Sequence changes in a 67-residue minibinder against a cyanobacterial Tox-PL-2 domain-containing protein

The target is a Tox-PL-2 domain-containing protein from Cyanobacteriota, and the sequence used here may be one domain of it. The binder is a small protein of three helices. No binding measurement enters this note: structures and outcomes alike are computed. Each trial applies one or more changes to the working design, meaning the best design so far, and compares the result with it.

Target sequence: MDCAQAIQDYLMAYGIPGKKNQLYTGDSVGRDSYIYDDSIGGDAISTNGYHAGIAVVIQNQETVFDNHYPDGIDRESWMANLIFPSRLYLNRPFQVTEVPF

Starting binder sequence: MKSAKEVFEEVAEEASDEEKETLKEAFGEIEESAENLDDDDDDDTREAFITAVLRALRVIIKILRDS

Folding the sequences together gives this model.
């Protein structure tokens, strides 16, 4: 079940604009493609190098929703919580794609 | 591209009876705020509508997460 797509579809049905924020680990292979949420800990939230969240501007701030943040989280915190090995050890950032809707 | 009805139907398949009741109440708040917005489309009424939609979204996400 694709939670980000469901969130996007729901907001579009009510005419609320936003952006899909897709994160990709890039040239990572094997376990370097595992994405973790440092605020939650535990097992990887993605094993294929992709994770997405839906950003909505609320009171001039981007708030991101995904399956771990039903109440929303500011985009800077959302991005800071997500890691993969090369980000942590080599400072290689996520590749970020923002698709407005 | 999914409609609000299609999103609701997918979430309802995953929801318990208690979750369905909560979701019904949340959509009721959206309907009430939408009526207010139709009557008086100003910034406060629009903000209330968006808030109601996001409140229902919180319930939807929790249902999907727990299923």
């Amino acid at each position: 079940m694709d939670c980000a797509q469901a969130i996007q579809d729901y907001l579009m049905a009510y005419g609320i604009p936003g952006k899909k924020n897709q994160l990709y680990t890039g040239d990572s292979v094997g376990r370097d493609s595992y994405i973790y949420d440092d605020s939650i800990g535990g097992d990887a939230i993605s094993t294929n190098g992709y994770h997405a969240g839906i950003a909505v501007v609320i009171q001039n701030q981007e708030t991101v929703f995904d399956n771990h943040y039903p109440d929303g989280i500011d985009r800077e915190s959302w991005m800071a919580n997500l890691i993969f090995p090369s980000r942590l050890y080599l400072n290689r950032p996520f590749q970020v794609t923002e698709v407005p809707f | 591209m999914k409609s609000a009805k299609e999103v609701f139907e997918e979430v309802a398949e995953e929801a318990s009876d208690e979750e369905k009741e909560t979701l019904k109440e949340a959509f009721g708040e959206i309907e009430e705020s939408a009526e207010n917005l139709d009557d008086d489309d100003d910034d406060d009424t629009r903000e209330a509508f968006i808030t109601a939609v996001l409140r229902a979204l919180r319930v939807i996400i929790k249902i999907l997460r727990d299923s």

The site centers on a helical stretch of the target, with C3, A6, I7, D9, Y10, L11, M12, A13 and Y14. Beside it lie M1 and I16 in loops, I58 and F65 in strands, and a loop containing D66, N67, Y69, P70 and D71. The surface is therefore mostly greasy and aromatic, with acidic groups at D9, D66 and D71.

In the starting model, the binder's third helix does most of the work. Its F49 and V53 lie against the target's Y14, and V53 also reaches Y10 and I16. L54 covers I58 and F65, L57 sits among I7, Y10 and F65, and I61 spans I7, F65, N67 and P70. R58 rests on P70 and forms a salt bridge with D71. From the first two helices, A4, V7, F27 and I30 meet the target's Y10 and Y14, while the binder's M1 touches the target's M12.

The first trial combines S3→T, E14→Y and D17→P. In the working design, S3 grazes the target's A13, while E14 and D17 make no lasting contact with the target. What the three changes together are predicted to do to binding is strengthen it, and they become the working design. T3 still only grazes A13, and P17 remains out of contact. Y14 now brushes the target's M1, perhaps because an aromatic ring suits a greasy neighbor better than a charged group does. The trial cannot say which change matters most.

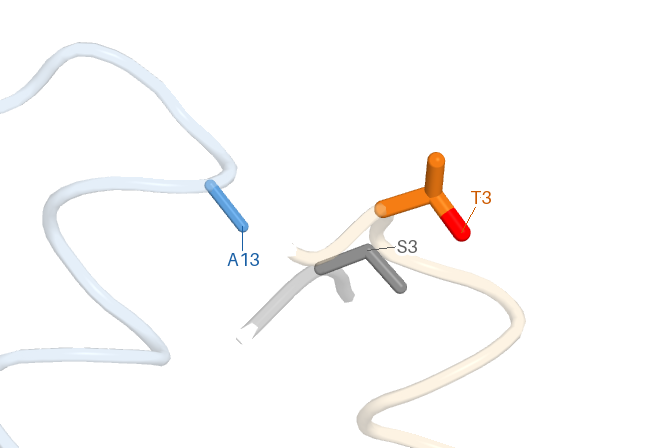
Close-up of S3→T near target residue A13, with the old side chain in gray, the new one in orange and the target's residues in blue. The close-ups each come from a single predicted structure, whose polar contacts are dashed; the description keeps to bonds found in a majority of the models.

The second trial combines Y14→F, A56→F and L57→I. The binder's Y14 brushes the target's M1, A56 lightly meets Y10, and L57 sits against I7, Y10 and F65. Looking at the three changes, the predicted binding verdict is strongly unfavorable, and the working design stays. F14 loses its contact, F56 covers Y10, and I57 keeps I7 and Y10 but gives up F65. Hydrogen bonds from E47 to the target's Q59 and from the backbone of V53 to Y10 also vanish. The lost contacts probably outweigh the larger ring at position 56.

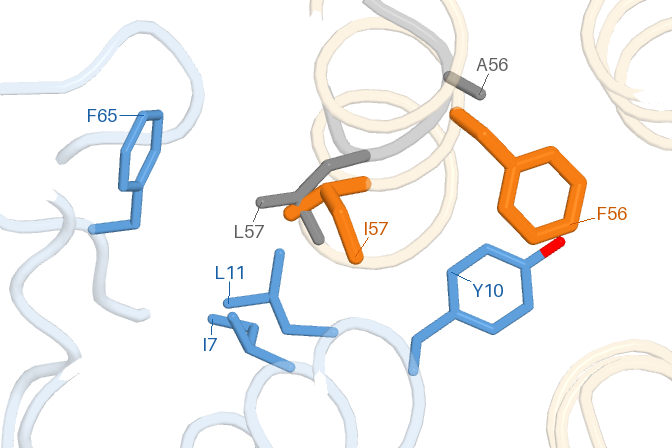
Close-up of L57→I and A56→F with target residues I7, Y10, L11 and F65.

The third trial combines V7→W, V53→R and R65→N. V7 lies on the target's Y10. V53 touches Y10, Y14 and I16 and adds a backbone hydrogen bond to Y10, while R65 skims N67 and P70. The effect on the binder's predicted hold on the target is a much looser one, so the working design is kept. The modelled complex is too uncertain for new contacts to be read. One plausible factor is the charge that R53 brings to a greasy, aromatic patch.

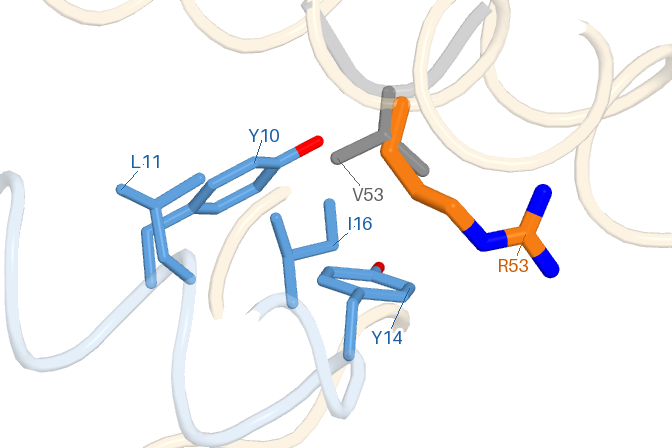
Close-up of V53→R with target residues Y10, L11, Y14 and I16.

The fourth trial combines L54→E and I61→L. L54 covers the target's I58 and F65, and I61 contacts I7, N67 and P70. As long as both changes are included, the binder is predicted to underperform the working design by a wide margin, and it is set aside. No dependable pose emerges. A likely contributor is E54, which would put a negative charge where the target offers only greasy side chains; the share owed to L61 is unknown.

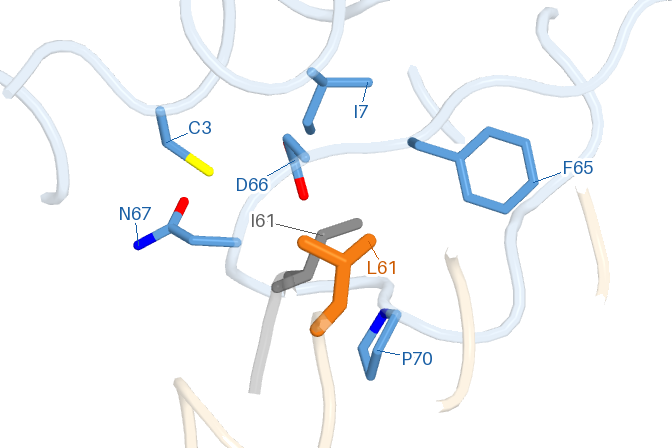
Close-up of I61→L with target residues C3, I7, F65, D66, N67 and P70.

The fifth trial combines F27→H, L37→Y and F49→L. F27 makes light contact with the target's Y10 and Y14, L37 touches nothing on the target, and F49 rests on Y14. With all three tried together, binding to the target drops, per model, and the working design is unchanged. H27 gains a hydrogen bond to Y14, but L49 loses its hold there and Y37 stays clear of the target. V7 reaches D9, E10 reaches M1 and I30 reaches Y10, while L57 leaves Y10 and the hydrogen bonds from E47 and from V53's backbone disappear. The loss of F49's aromatic contact may contribute.

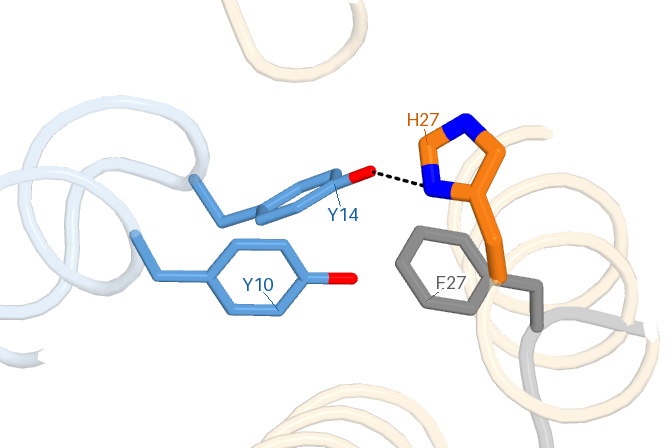
Close-up of F27→H, as tried with L37→Y and F49→L, with target residues Y10 and Y14.

The sixth trial combines F27→H and K62→I. F27 again has only light contact with the target's Y10 and Y14, and K62 lies on P70. In the model, the double mutant looks like an improvement, and it becomes the working design. H27 now hydrogen-bonds to Y10 and rests against it, while I62 keeps the contact with P70. V7 gains D9, E10 gains M1 and A56 settles on Y10, although V53's backbone hydrogen bond is lost. A plausible reading is that histidine offers Y10 both a ring and a polar partner, but the benefit cannot be divided between the two changes.

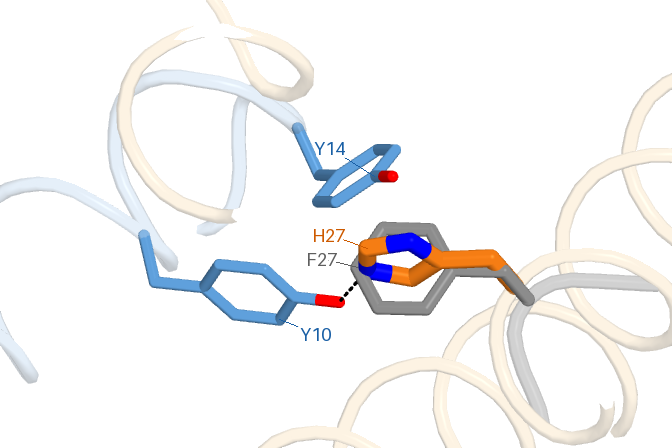
Close-up of F27→H, as tried with K62→I, with target residues Y10 and Y14.

The seventh trial combines L57→R, R58→M and R65→Q. L57 sits among the target's I7, Y10 and F65. R58 rests on P70 and pairs with D71, and R65 skims N67 and P70. What these changes are predicted to do to binding is weaken it severely, and the working design stands. The new pose is not reliable enough to describe. The swap puts a charge at a greasy position and removes one opposite an acid, so a mismatch at both places is a reasonable suspicion.

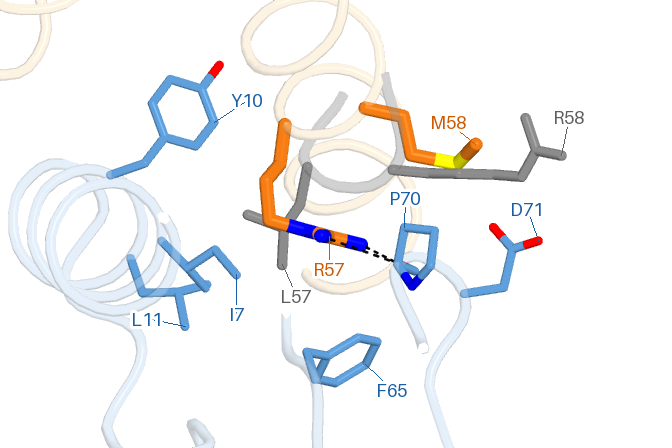
Close-up of L57→R and R58→M with target residues I7, Y10, L11, F65, P70 and D71.

The eighth trial combines F49→L, L57→Y and L64→I. F49 rests on the target's Y14, L57 fills the space among I7, Y10 and F65, and L64 meets M1 and C3. Looking at this set, the predicted verdict on binding is heavily unfavorable, and nothing is carried forward. With no trustworthy pose, the three effects cannot be separated. Y57 is bulkier and more polar than leucine, which may suit that greasy spot poorly.

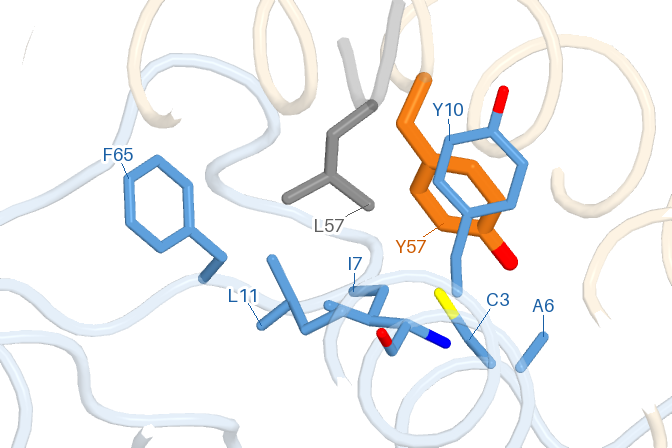
Close-up of L57→Y with target residues C3, A6, I7, Y10, L11 and F65.

The ninth trial combines V53→K and L64→M. V53 touches the target's Y10, Y14 and I16, and L64 meets M1 and C3. The predicted effect on the binder's hold is again much looser, and the working design remains. The model does not settle on a clear arrangement. K53, like the arginine tried there earlier, would place a positive charge among largely greasy neighbors, which may be part of the problem.

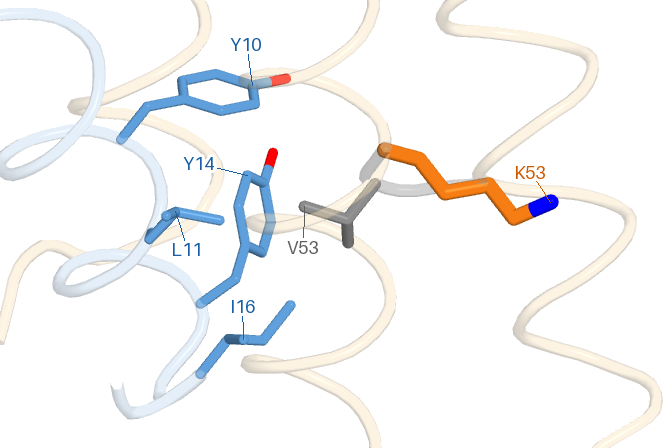
Close-up of V53→K, with the variant laid onto the earlier design's pose, and target residues Y10, L11, Y14 and I16.

The tenth trial combines A4→M, V7→I and L54→I. A4 lies against the target's Y14, V7 against D9 and Y10, and L54 against I58 and F65. As long as these changes are present, the binder is predicted to fall far behind the working design, which is retained. Yet M4 touches Y10, A13 and Y14, more than alanine did, and I7 and I54 keep their predecessors' contacts. The only listed loss is L64's contact with C3. The contacts do not explain so large a drop.

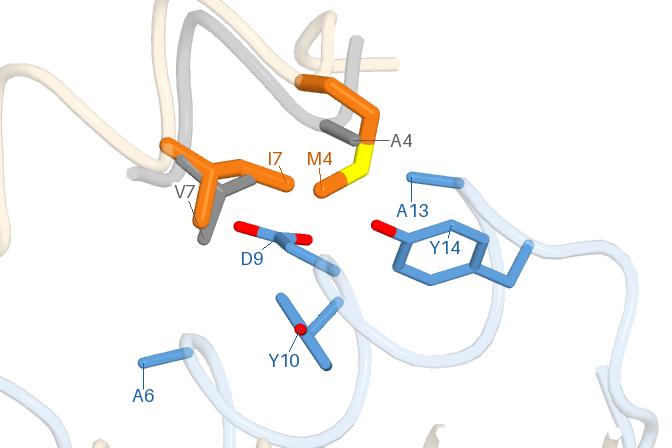
Close-up of V7→I and A4→M with target residues A6, D9, Y10, A13 and Y14.

The eleventh trial combines A4→G and I30→R. Both A4 and I30 lie against the target's Y14. With the pair tried together, binding drops sharply, per model, and the working design is kept. No new contacts can be read with confidence. G4 has no side chain to offer, and R30 brings length and charge to an aromatic neighbor; either could be at fault.

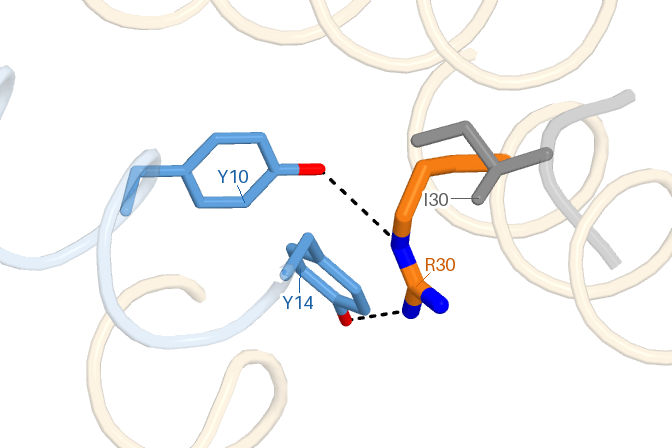
Close-up of I30→R with target residues Y10 and Y14.

The twelfth trial combines M1→H, K2→N and A56→I. The binder's M1 lies on the target's M12, K2 forms a salt bridge with D9, and A56 rests on Y10. In the model, the triple mutant looks like a large step backward, and it is not adopted. H1 still reaches M12, I56 still reaches Y10, and N2 hydrogen-bonds to D9. However, the salt bridge is gone, and L57 loses Y10. Replacing a charged partner of D9 with a neutral one may weaken the pairing, though the other changes could matter as much.

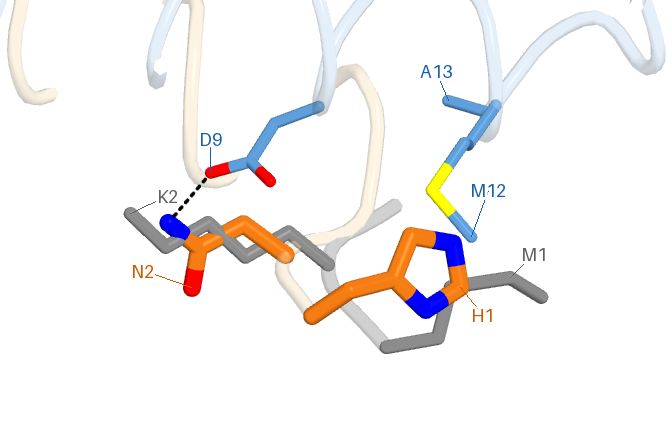
Close-up of K2→N and M1→H with target residues D9, M12 and A13.

The thirteenth trial makes a single change, I61→M. I61 touches the target's C3, I7, F65, N67 and P70. What this change is predicted to do to binding is weaken it greatly, so the working design holds. M61 keeps I7, F65 and P70 but loses C3 and N67. F49 gains I16, while L57 leaves F65, I62 leaves P70 and L64 leaves C3. Methionine is longer and more flexible than isoleucine, and probably fills this spot less well.

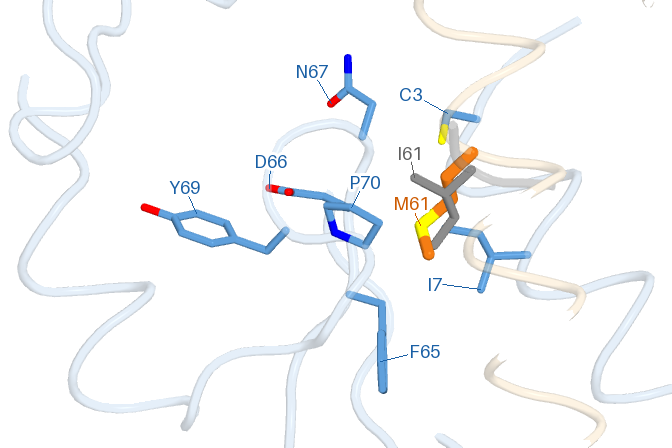
Close-up of I61→M with target residues C3, I7, F65, D66, N67, Y69 and P70.

The fourteenth trial combines A4→F, A56→V and R58→D. A4 lies on the target's Y14, A56 on Y10, and R58 on P70 with its salt bridge to D71. Looking at the three together, the binding verdict is predicted to be strongly unfavorable, and the working design persists. The pose is too unsure to interpret. D58 would set one negative charge near another, a likely source of repulsion, but the other two changes may also contribute.

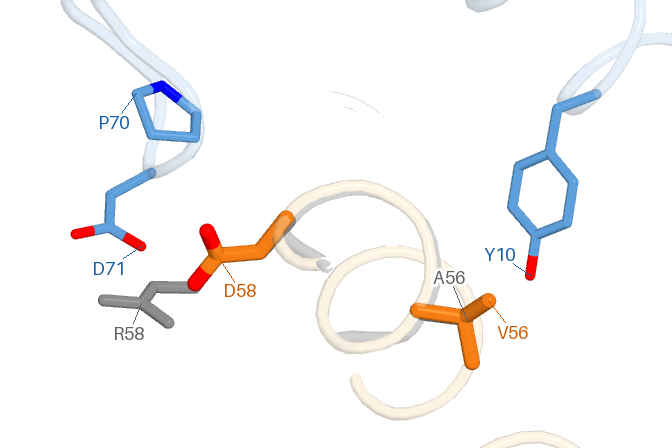
Close-up of R58→D and A56→V with target residues Y10, P70 and D71.

The fifteenth trial combines H27→Y and I30→W. H27 hydrogen-bonds to the target's Y10 and rests on it, while I30 lies on Y14. The effect on the predicted hold is much looser, and the pair is dropped. Y27 merely grazes the target's Y14 and no longer engages Y10. W30 stays on Y14, F8 gains Y10, and V53's backbone hydrogen bond to Y10 returns. The bulk of tryptophan may crowd the site, but the two changes cannot be told apart.

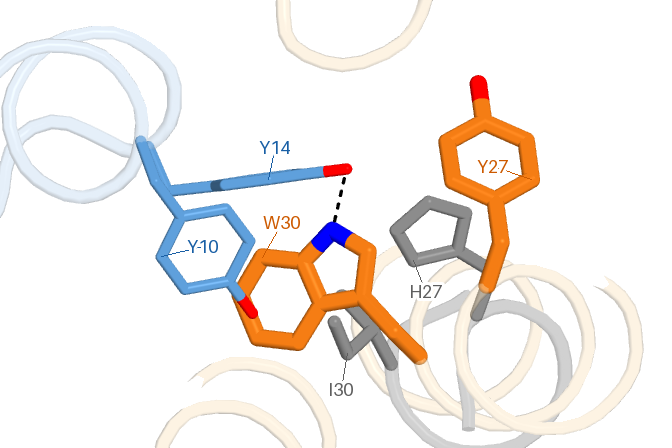
Close-up of I30→W and H27→Y with target residues Y10 and Y14.

The sixteenth trial combines Y14→I, H27→V and R58→W. The binder's Y14 lies on the target's M1, H27 hydrogen-bonds to Y10, and R58 pairs with D71 while resting on P70. As long as all three are included, the binder is predicted to underperform the working design, which is kept. I14 and V27 make no lasting contact with the target. W58 stays on P70 and D71 with a hydrogen bond, but without the salt bridge. F8 gains Y10 and Y14 and V53's backbone bonds to Y10 again, while L54 loses F65 and A56 loses Y10. The lost polar and charged contacts may outweigh the gains.

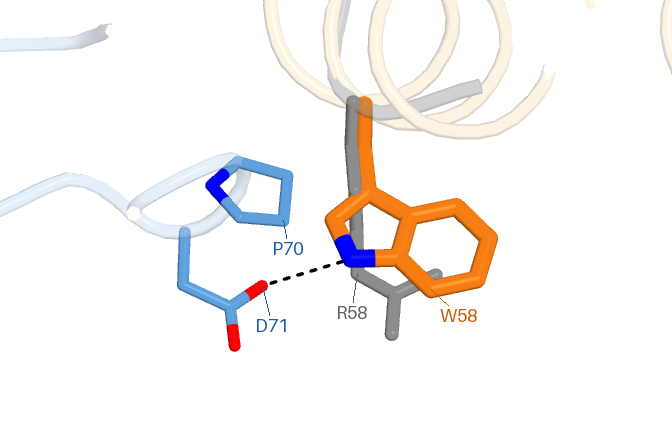
Close-up of R58→W with target residues P70 and D71.

The seventeenth trial makes a single change, R58→L. R58 rests on the target's P70 and D71 and forms a salt bridge with D71. With this change tried alone, binding to the target drops steeply, per model, and the working design is unchanged. L58 still covers P70 but has nothing for D71, and H27 loses its hydrogen bond to Y10. The missing positive charge opposite D71 is the likeliest reason.

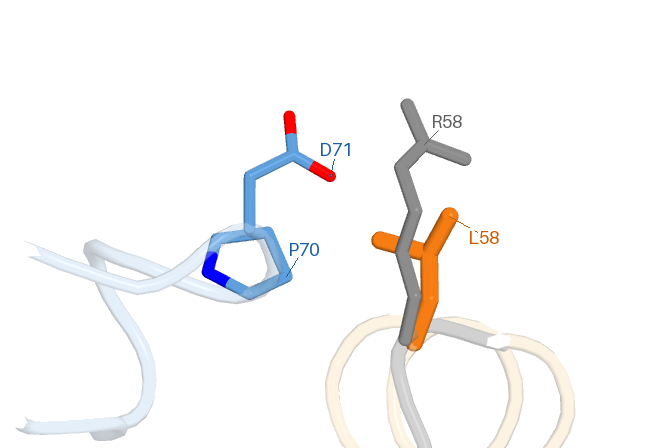
Close-up of R58→L with target residues P70 and D71.

The eighteenth trial makes a single change, Y14→I. The binder's Y14 lies against the target's M1. In the model, the mutant looks like a step backward, and it is not carried forward. I14 makes no lasting contact with the target, and no other contact is seen to shift. The smaller side chain, lacking the tyrosine's ring, probably leaves M1 less well covered.

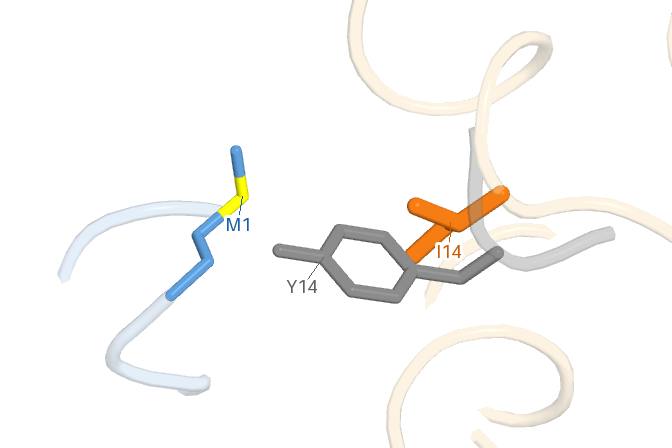
Close-up of Y14→I with target residue M1.

The nineteenth trial makes a single change, I30→V. I30 lies against the target's Y14. What this change is predicted to do to binding is strengthen it by a large margin, and it enters the working design. V30 keeps Y14, and the neighboring E31 now hydrogen-bonds to Y14 and rests on it. F49 gains I16, while V53 gives up Y10 and Y14 and L57 gives up F65. Valine is slightly smaller, which may leave room for E31 to approach.

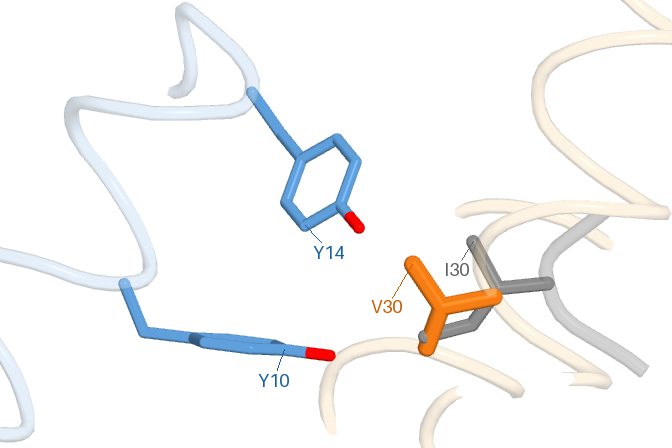
Close-up of I30→V with target residues Y10 and Y14.

This last working design is the overall best, and it is predicted to bind far better than the starting design. It carries S3→T, E14→Y, D17→P, F27→H, I30→V and K62→I.

Final binder sequence: MKTAKEVFEEVAEYASPEEKETLKEAHGEVEESAENLDDDDDDDTREAFITAVLRALRVIIIILRDS

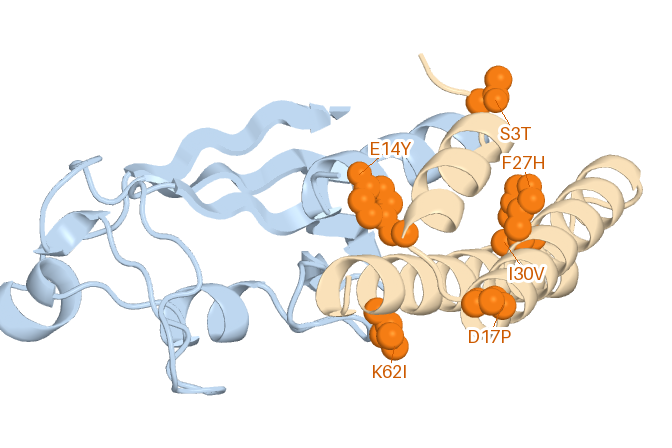
The whole final complex, with the target in pale blue, the binder in pale orange and the side chains that differ from the start as orange spheres.

Taken together, the predictions favor a binder whose third helix lays a greasy face on the target. L54 against I58 and F65, L57 against I7, Y10 and L11, and I61 across C3, I7, F65, N67 and P70 carry much of it. Only I61→M is tested alone, and it costs a great deal. Changes at 54 and 57 also accompany large losses, even when the replacement is greasy, but always in company. At V53, both positively charged replacements come with large losses, so charge there looks unwise.

Position 58 favors arginine, which answers D71 while covering P70. Leucine alone is predicted to be much worse, and methionine, aspartate and tryptophan all appear in losing combinations. K2 opposite D9 may play a similar part, on thinner evidence.

Around the target's Y10 and Y14, the predictions favor compact or polar partners over bulk. Valine at 30 is the clearest gain, while arginine and tryptophan there belong to much weaker combinations. Histidine at 27 can hydrogen-bond to either tyrosine, though it appears in one better and one worse combination. A4 is best left alone on present evidence, since glycine, methionine and phenylalanine all accompany large losses. Tyrosine at binder position 14 is favored for covering the target's M1, and in the final model its side chain also hydrogen-bonds to the backbone of M1.

The main things to avoid are charge on the greasy face, loss of the positive charge facing D71, and bulk at position 30. Contact lists alone are an incomplete guide: the set with methionine at position 4 keeps or extends nearly every contact and is still predicted to bind far less well.